Target, a tyrosine phosphatase from Lysobacter: MAIRELLASSGLPVDDLDTSAIEWWVADREGELAGVVGLERHGQAGLLRSLAVNDRIRGGGLGRRLVERIELHARAQGLSQLVLLTQTASDFFSRLGYERVERQTIPAAVRDSAQFRSICPASAACMRKYLSGFEGS

Starting design, a 90-residue minibinder: DKNIEVYAELVGIKIYEENGKKVRKYLYAIREYNKKTKEIRYRVLVIVFGIPEEEEGDIPIYKVPVEWKKAKDLEELRKLAEEYKEKYLN

In silico complex, binder last:
């Protein structure tokens, strides 16, 4: 189940896989993939994408754990913010400290990415979390 | 995407120990069918599970290297799967 979501998110809207510098985190037990999340870096911002968790463990904390791994990695890489688009999970990300924002406030490098454009139905919420207490960008 | 059907076949696996730690390599042959455009995309994918980054729960979390390559048709997919099996799973 999760492998389909990994594959769909990593390649489906974009033909050019050699430009996809997506780093992947996978929750897996002996070949049973239970969850996935990806991070695509754009300058000092990261695009969080492809978060998917097995239905039967929804609410069991795996989604939070996956996002926390991405945040730890992003902070270690010196990223100032994480950005995402979501149609159905805005409450989940709000609980993790993400804030709904206007698309125009997102760094141009992220807004111009093929993945950001391809995920962009008009109804998708754009959310952002700053990763440090460091002032400014 | 609702219009994309993904068919992933596990065509190779290697499990071994390195420095006392289990390493798992999985090779997939993948076909992606777009129901709207009728387009089929083919690729091979290798996922490597080494030392987990986080083991708090029942299911560990790994930061995984992912290697993949597109194939233009089914014949090339089969050939590429064999090449990847030899390269990554030997």
């Amino acid at each position: 189940m999760a492998i389909r979501e990994l594959l769909a998110s990593s390649g489906l809207p974009v033909d050019d896989l050699d430009t996809s510098a997506i780093e992947w985190w996978v929750a897996d037990r002996e070949g049973e993939l239970a969850g996935v999340v990806g991070l695509e870096r754009h300058g000092q911002a990261g695009l969080l994408r492809s978060l998917a968790v097995n239905d039967r463990i929804r609410g069991g904390g795996l989604g939070r754990r996956l996002v926390e791994r991405i945040e730890l990695h992003a902070r270690a890489q010196g990223l100032s913010q994480l950005v995402l688009l979501t149609q159905t999970a805005s409450d989940f990300f709000s609980r993790l400290g993400y804030e709904r924002v206007e698309r125009q406030t997102i760094p141009a490098a992220v807004r111009d990415s093929a993945q950001f454009r391809s995920i962009c139905p008009a109804s998708a919420a754009c959310m952002r979390k700053y990763l440090s207490g460091f002032e400014g960008s | 995407d609702k219009n994309i059907e993904v068919y992933a076949e596990l065509v190779g696996i290697k499990i071994y120990e390195e420095n006392g730690k289990k390493v798992r390599k999985y090779l997939y042959a993948i076909r992606e069918y777009n129901k709207k455009t009728k387009e089929i995309r083919y690729r091979v994918l290798v996922i490597v599970f080494g030392i987990p980054e986080e083991e708090e729960g029942d299911i560990p979390i790994y930061k995984v290297p992912v290697e993949w390559k597109k194939a233009k048709d089914l014949e090339e997919l089969r050939k590429l799967a064999e090449e990847y099996k030899e390269k990554y799973l030997n």

The site comprises a target strand running from E23 to R29, the neighboring helix bearing L62, R65, L66 and R69, and a patch around L7 and V14. Binder residues 60 to 64 pair with the target strand through backbone hydrogen bonds. All structures and binding outcomes here are computed predictions, not assay measurements. Residues belong to the binder unless identified as the target's.

## Variant 1

Introducing R24→H, R43→Y and V66→K gives a large decline in predicted binding. No reliable pose emerges. Histidine probably cannot maintain the R24 salt bridge to target D28, and lysine puts a charge where V66 rests on target W24. R43 only grazes the target.

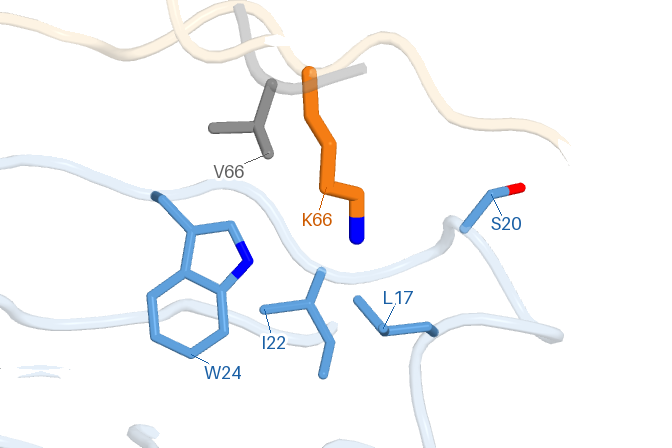
V66→K near target I22 and W24, with the old side chain gray, the new one orange and target residues blue. These views use one predicted model apiece and draw its polar contacts as dashes; the text counts only contacts that most of the models share.

## Variant 2

Predicted binding by the L45→P, F49→M, E56→I variant trails far behind that of the working design. Its placement is uncertain. Proline may disrupt the strand from which L45 contacts target L7, while methionine removes the ring lying against target V26 and D28.

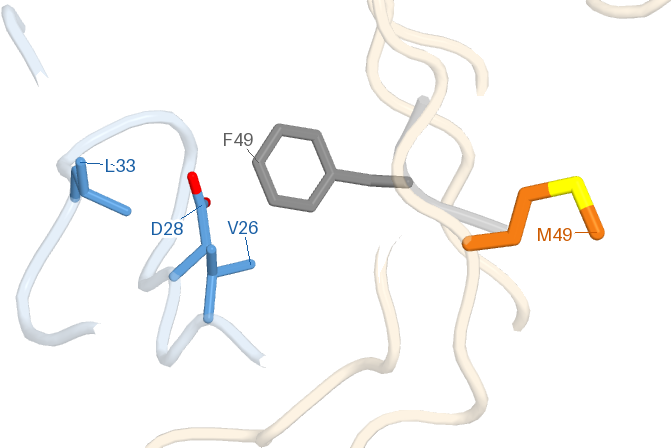
F49→M beside target V26, D28 and L33.

## Variant 3

Together, R41→S, R43→Q and K70→E are neutral for predicted binding. The R41 salt bridge and K70 hydrogen bond to target D15 both disappear, as does the packing of V6 and I30 on target L7. These contacts appear dispensable, and the working design is unchanged.

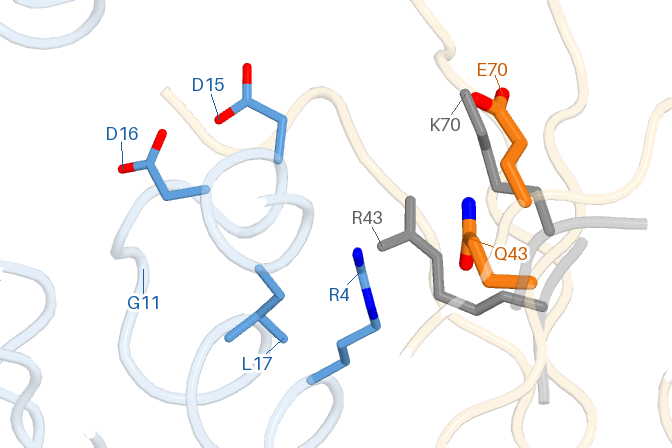
R43→Q and K70→E near target G11, D15 and L17.

## Variant 4

With F49→K, E54→Y and I59→M in place, the binder is predicted to fall far short of the working design. No dependable complex is modelled. The changes remove the F49 ring, the charge pairing E54 with target R65, and the branched side chain that I59 sets against target A27, D28, R29 and A34. Any of these could be responsible.

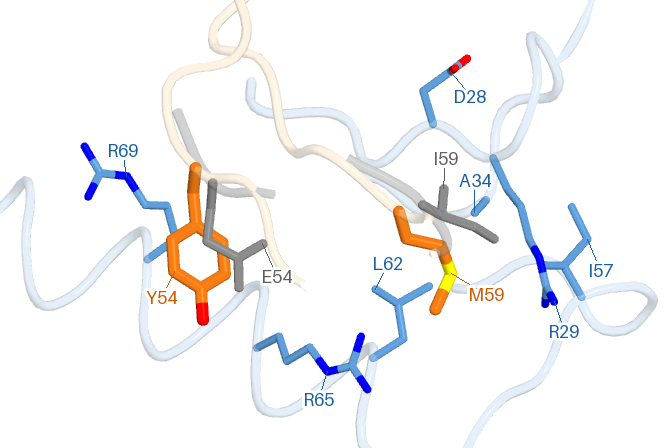
I59→M and E54→Y among target R29, A34, R65 and R69.

## Variant 5

F49→Y, G57→I and I59→Y render the binder much less adherent in the prediction. The pose is unresolved. Both tyrosines add a hydroxyl at a packing position, and isoleucine may restrict a loop that glycine leaves flexible.

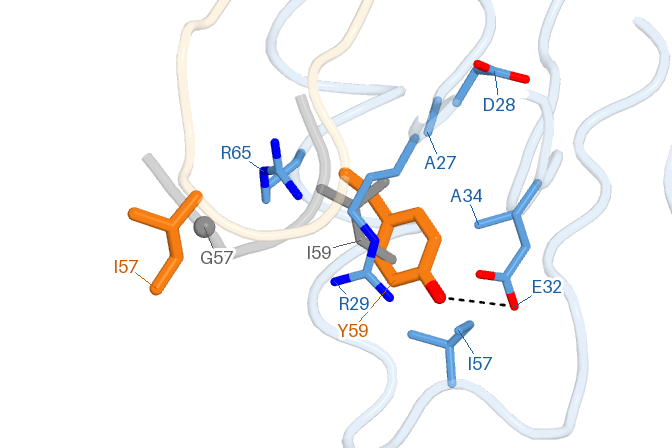
I59→Y and G57→I near target A27, R29, A34 and R65.

## Variant 6

Swapping in R43→Q, F49→G and E54→K yields a much weaker predicted binder. It has no well-defined pose. Since variant 3 tolerates Q43, the likelier causes are the missing F49 side chain and a positive charge facing target R65 and R69.

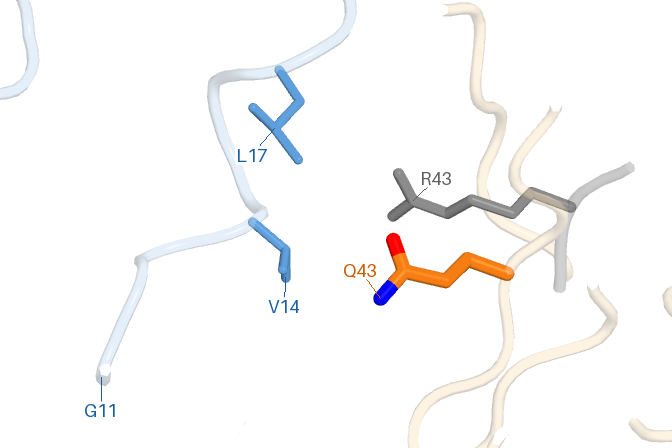
R43→Q near target G11, V14 and L17.

## Variant 7

Introducing V6→T, P60→K and I61→L lowers predicted binding. K60 keeps the backbone hydrogen bond to target D28, while T6 gives up packing on target L7. I61 contacts target W25, A27, L62, R65, L66 and R69, but leucine retains only A27 and R69, suggesting that shape matters in this pocket. New salt bridges from E56 and D58 to target arginines evidently do not compensate.

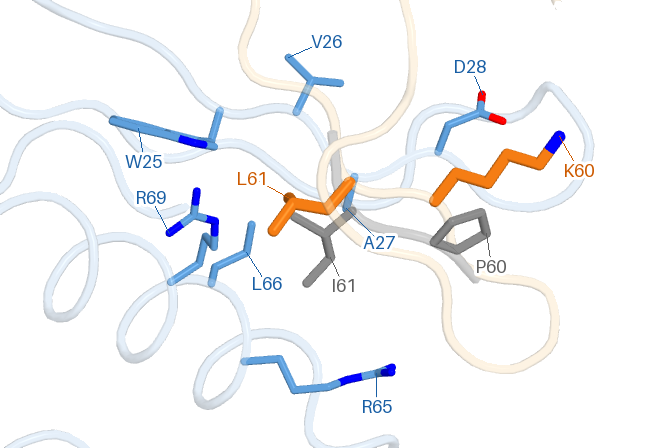
I61→L and P60→K against target W25, A27, D28 and R69.

## Variant 8

Predicted binding by the I30→G, I61→D, Y62→A variant lies far below that of the working design. It cannot be placed reliably. Aspartate brings a charge into the largely nonpolar I61 pocket, while the other changes strip side chains from target L7 and D28.

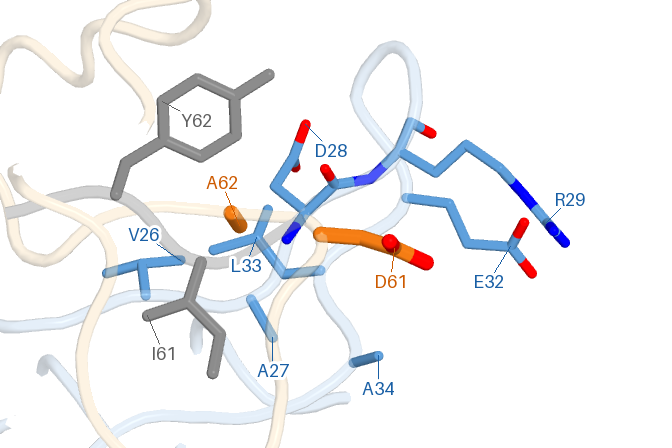
I61→D and Y62→A, laid onto the earlier pose, near target V26, A27 and D28.

## Variant 9

Y26→Q, E32→P and I59→F amount to a neutral set for predicted binding. Q26 loses the tyrosine's hydrogen bond to target G31, while P32 gains packing on target V14. F59 keeps the backbone hydrogen bond to target R65 and packs against target D28, R29, E32, A34 and I57, so a ring can fit here. None is carried forward.

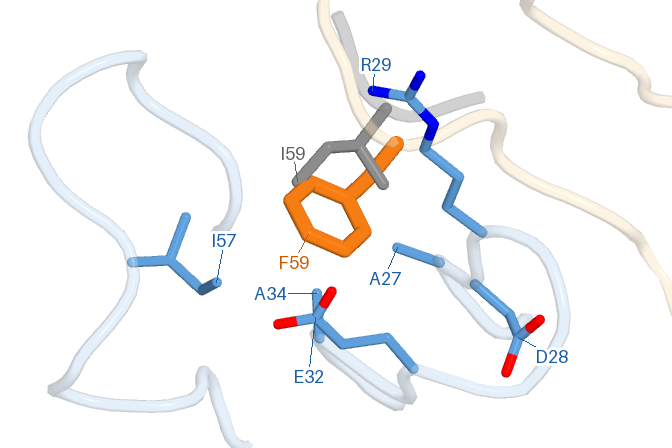
I59→F among target R29, E32, A34 and I57.

## Variant 10

With Y16→V, R43→L and I51→E in place, the binder is predicted to match the working design, which is retained. None of these positions holds a firm target contact before or after. The K22 salt bridge to target E30 lapses at no apparent cost.

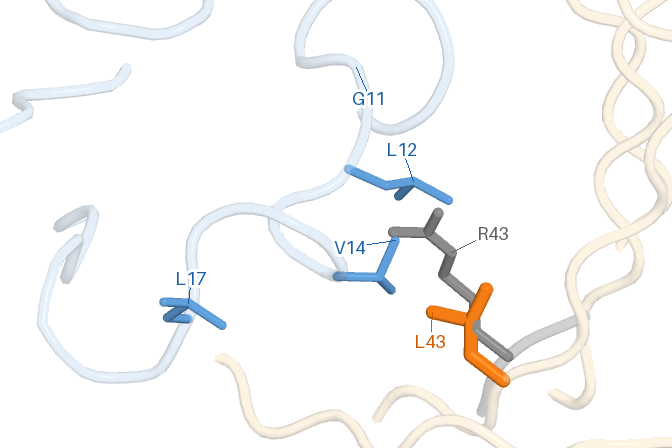
R43→L near target G11, L12 and V14.

## Variant 11

Y26→Q, E56→R and W68→R make the binder more adherent in the prediction. Q26 hydrogen-bonds to target D28 and the backbone of target G31, and R56 makes a backbone hydrogen bond with target R65. R68 packs on target L17 and bonds to its backbone, where tryptophan had no stable contact. Elsewhere, R43 gains a hydrogen bond to target P13.

Q26 makes neither of its bonds in variant 9, so its contribution seems to depend on context. All three changes enter the working design.

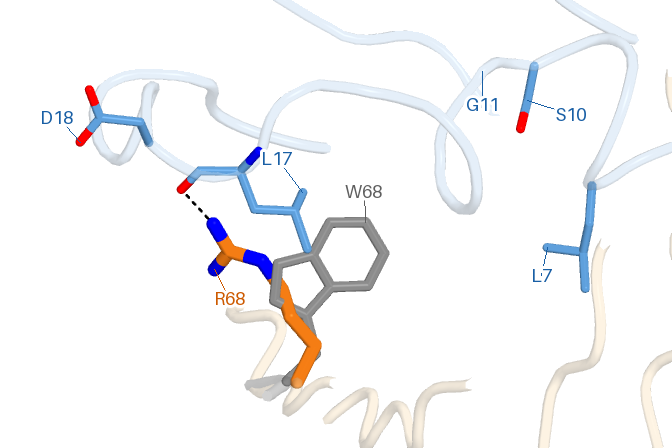
W68→R beside target L17 and D18.

## Variant 12

Swapping in I13→L, E54→K and I61→V leaves a much weaker predicted binder. K54 loses the salt bridge to target R65, and the shorter V61 no longer reaches target W25 or L62. L13 makes no lasting contact, and both Q26 hydrogen bonds are lost. Charge reversal and an underfilled pocket are both plausible causes.

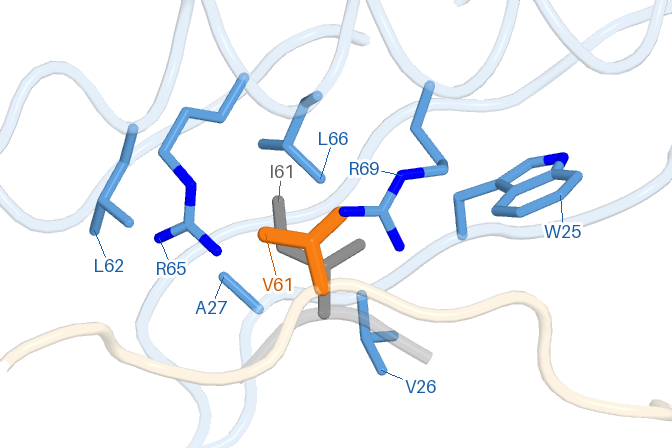
I61→V among target W25, A27, L62 and L66.

## Variant 13

Introducing Q26→E, E54→L and I59→E causes a steep fall in predicted binding. No credible pose is found. Both new glutamates would lie near target D28 and may be repelled, while L54 cannot form a salt bridge with target R65.

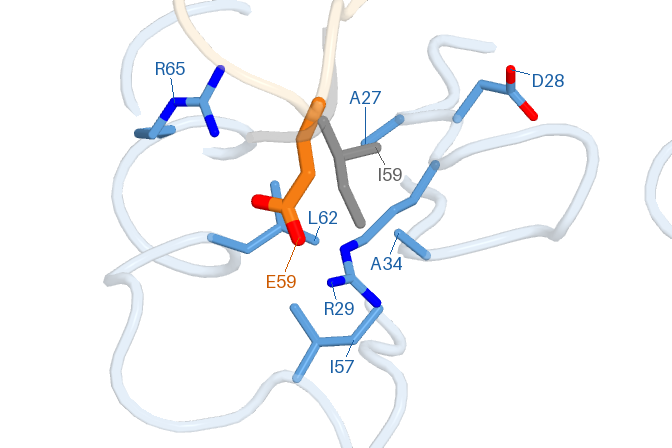
I59→E near target A27, D28, R29 and A34.

## Variant 14

Predicted binding by the R24→K, Y28→M, R43→V variant is far behind that of the working design. Although still positive, K24 fails to keep the salt bridge to target D28, perhaps for lack of arginine's reach. Position 28 moves from target I3 to M1, V43 loses the contacts with target P13, and the Q26 hydrogen bonds disappear.

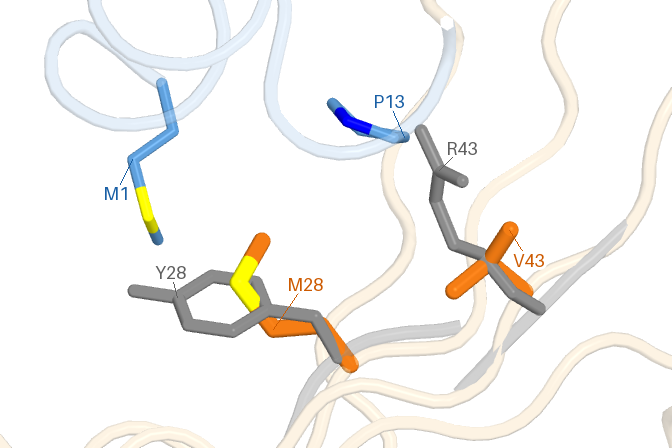
R43→V and Y28→M near target P13 and M1, with the old binder laid onto the new pose.

## Variant 15

A8→T, Y28→W and D58→E are a major downgrade to predicted binding. T8 gains packing on target R4, but W28 leaves target I3, and E58 only brushes target R29, as aspartate did. The Q26 hydrogen bonds are again lost, possibly because the larger residues disturb how this part of the sheet sits.

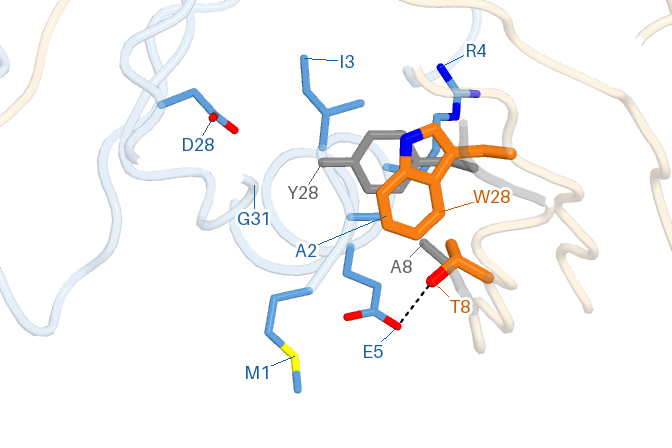
Y28→W and A8→T near target M1, I3 and R4.

## Variant 16

With R43→L, V66→L and K79→R in place, the binder is predicted to outperform the working design. L43 gives up the contacts with target P13, and helical position 79 has no firm contact either way. Binder L66 packs on target W24 as valine did, and may cover the ring better. V6 regains target L7, and P60 now packs on target R29.

R43→L belongs to a neutral set in variant 10, which makes V66→L a candidate for the gain, though it is not isolated. All three changes are carried forward.

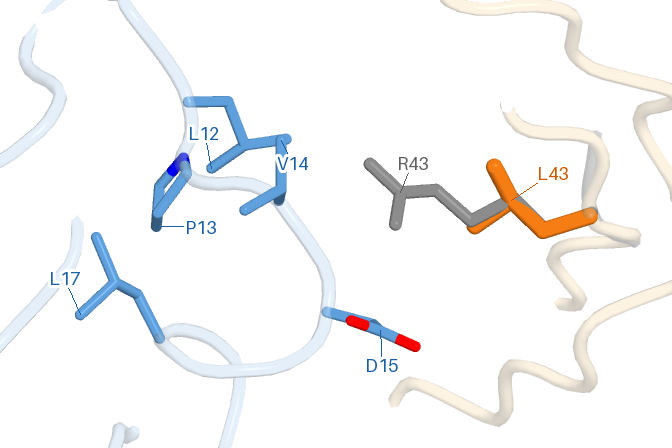
R43→L near target P13, V14 and L17.

## Variant 17

V6→F, Y28→F and K63→R render the binder far less adherent in the prediction. F6 spreads across target R4, L7, A8 and P13, while F28 only skims the target. R63 keeps the salt bridge to target E23 but loses packing on it and on target H73. The Q26 hydrogen bonds also go, so the added bulk at position 6 may displace the binder.

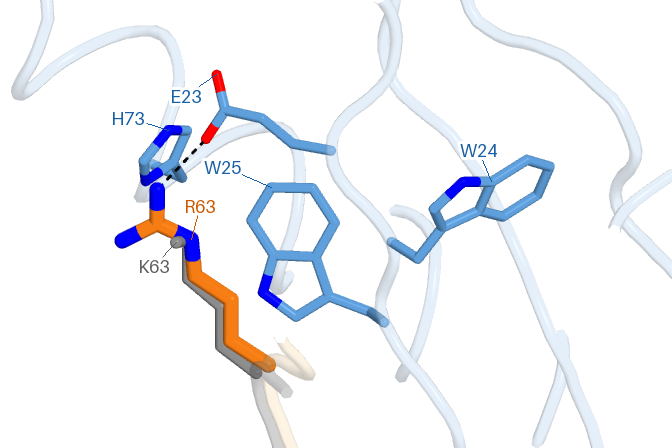
K63→R beside target E23, W25 and H73.

## Variant 18

Swapping in I47→V, E54→R and K70→R produces a much weaker predicted binder. Its pose is indeterminate. Neither I47 nor K70 holds a stable contact in the working design, so the simplest explanation is repulsion between R54 and target R65 and R69.

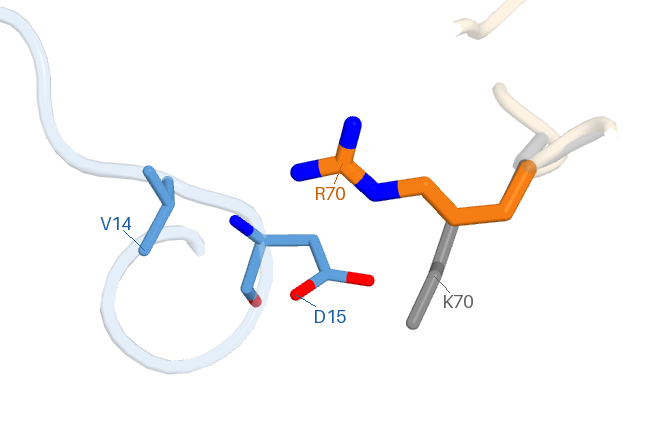
K70→R, laid onto the earlier pose, near target V14 and D15.

## Variant 19

Introducing Y28→L, I61→L and R68→A sharply reduces predicted binding. The pose shifts, and the Q26 hydrogen bonds are lost. L61 misses target W25, L62 and L66, as in variant 7. Y28 and R68 have little target contact in the working design, so their own contacts explain little of the decline.

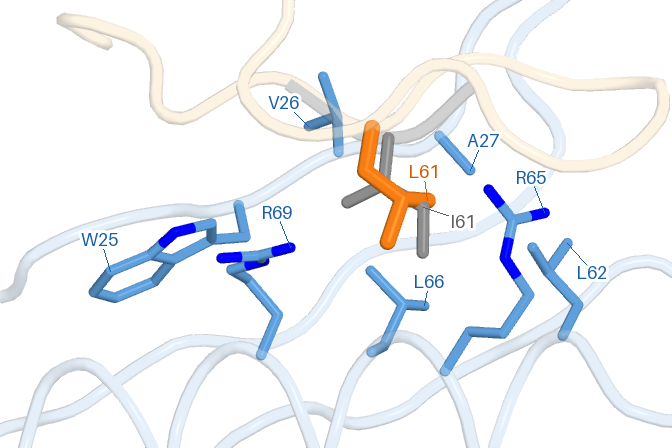
I61→L among target W25, A27, R65 and R69.

## Final design

Variant 16 is the best overall, with a confidently modelled interface and predicted binding far above that of the start. It carries Y26→Q, R43→L, E56→R, V66→L, W68→R and K79→R.

Final sequence: DKNIEVYAELVGIKIYEENGKKVRKQLYAIREYNKKTKEIRYLVLVIVFGIPEEERGDIPIYKVPLERKKAKDLEELRRLAEEYKEKYLN

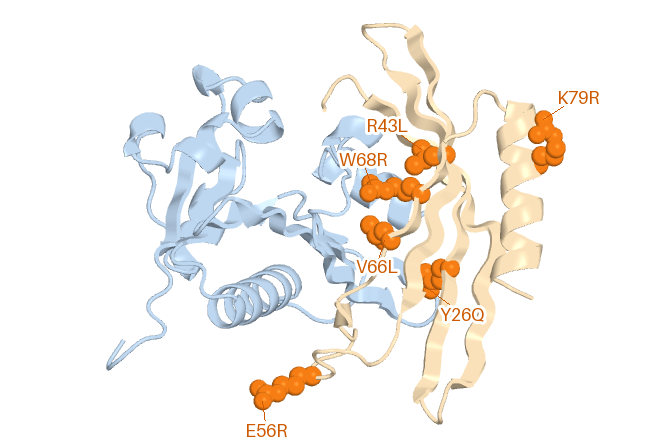
The final complex, with the target pale blue, the binder pale orange and side chains that differ from the start as orange spheres.

## What the predictions favor

Because changes come in groups, these preferences are inferences. The predictions favor backbone pairing of P60, Y62 and V64 with target D28, V26 and W24, flanked by well-fitted nonpolar side chains. Position 61 suits isoleucine, which fills the pocket between the target's strand and helix better than leucine or valine. Position 59 accepts isoleucine or phenylalanine, position 49 favors phenylalanine against target V26, and position 66 suits leucine or valine against target W24.

Around this core, the favored polar contacts are E53 and E54 with target R69 and R65, K63 with target E23, and R24 and Q26 with target D28. Contacts with target D15 appear optional, and position 43 tolerates several side chains.

The predictions argue against charge at the packing positions 49, 59, 61 and 66, and especially against positive charge at 54. Every variant replacing R24, Y28, F49, E54 or I61 has weaker predicted binding, so these residues are best retained.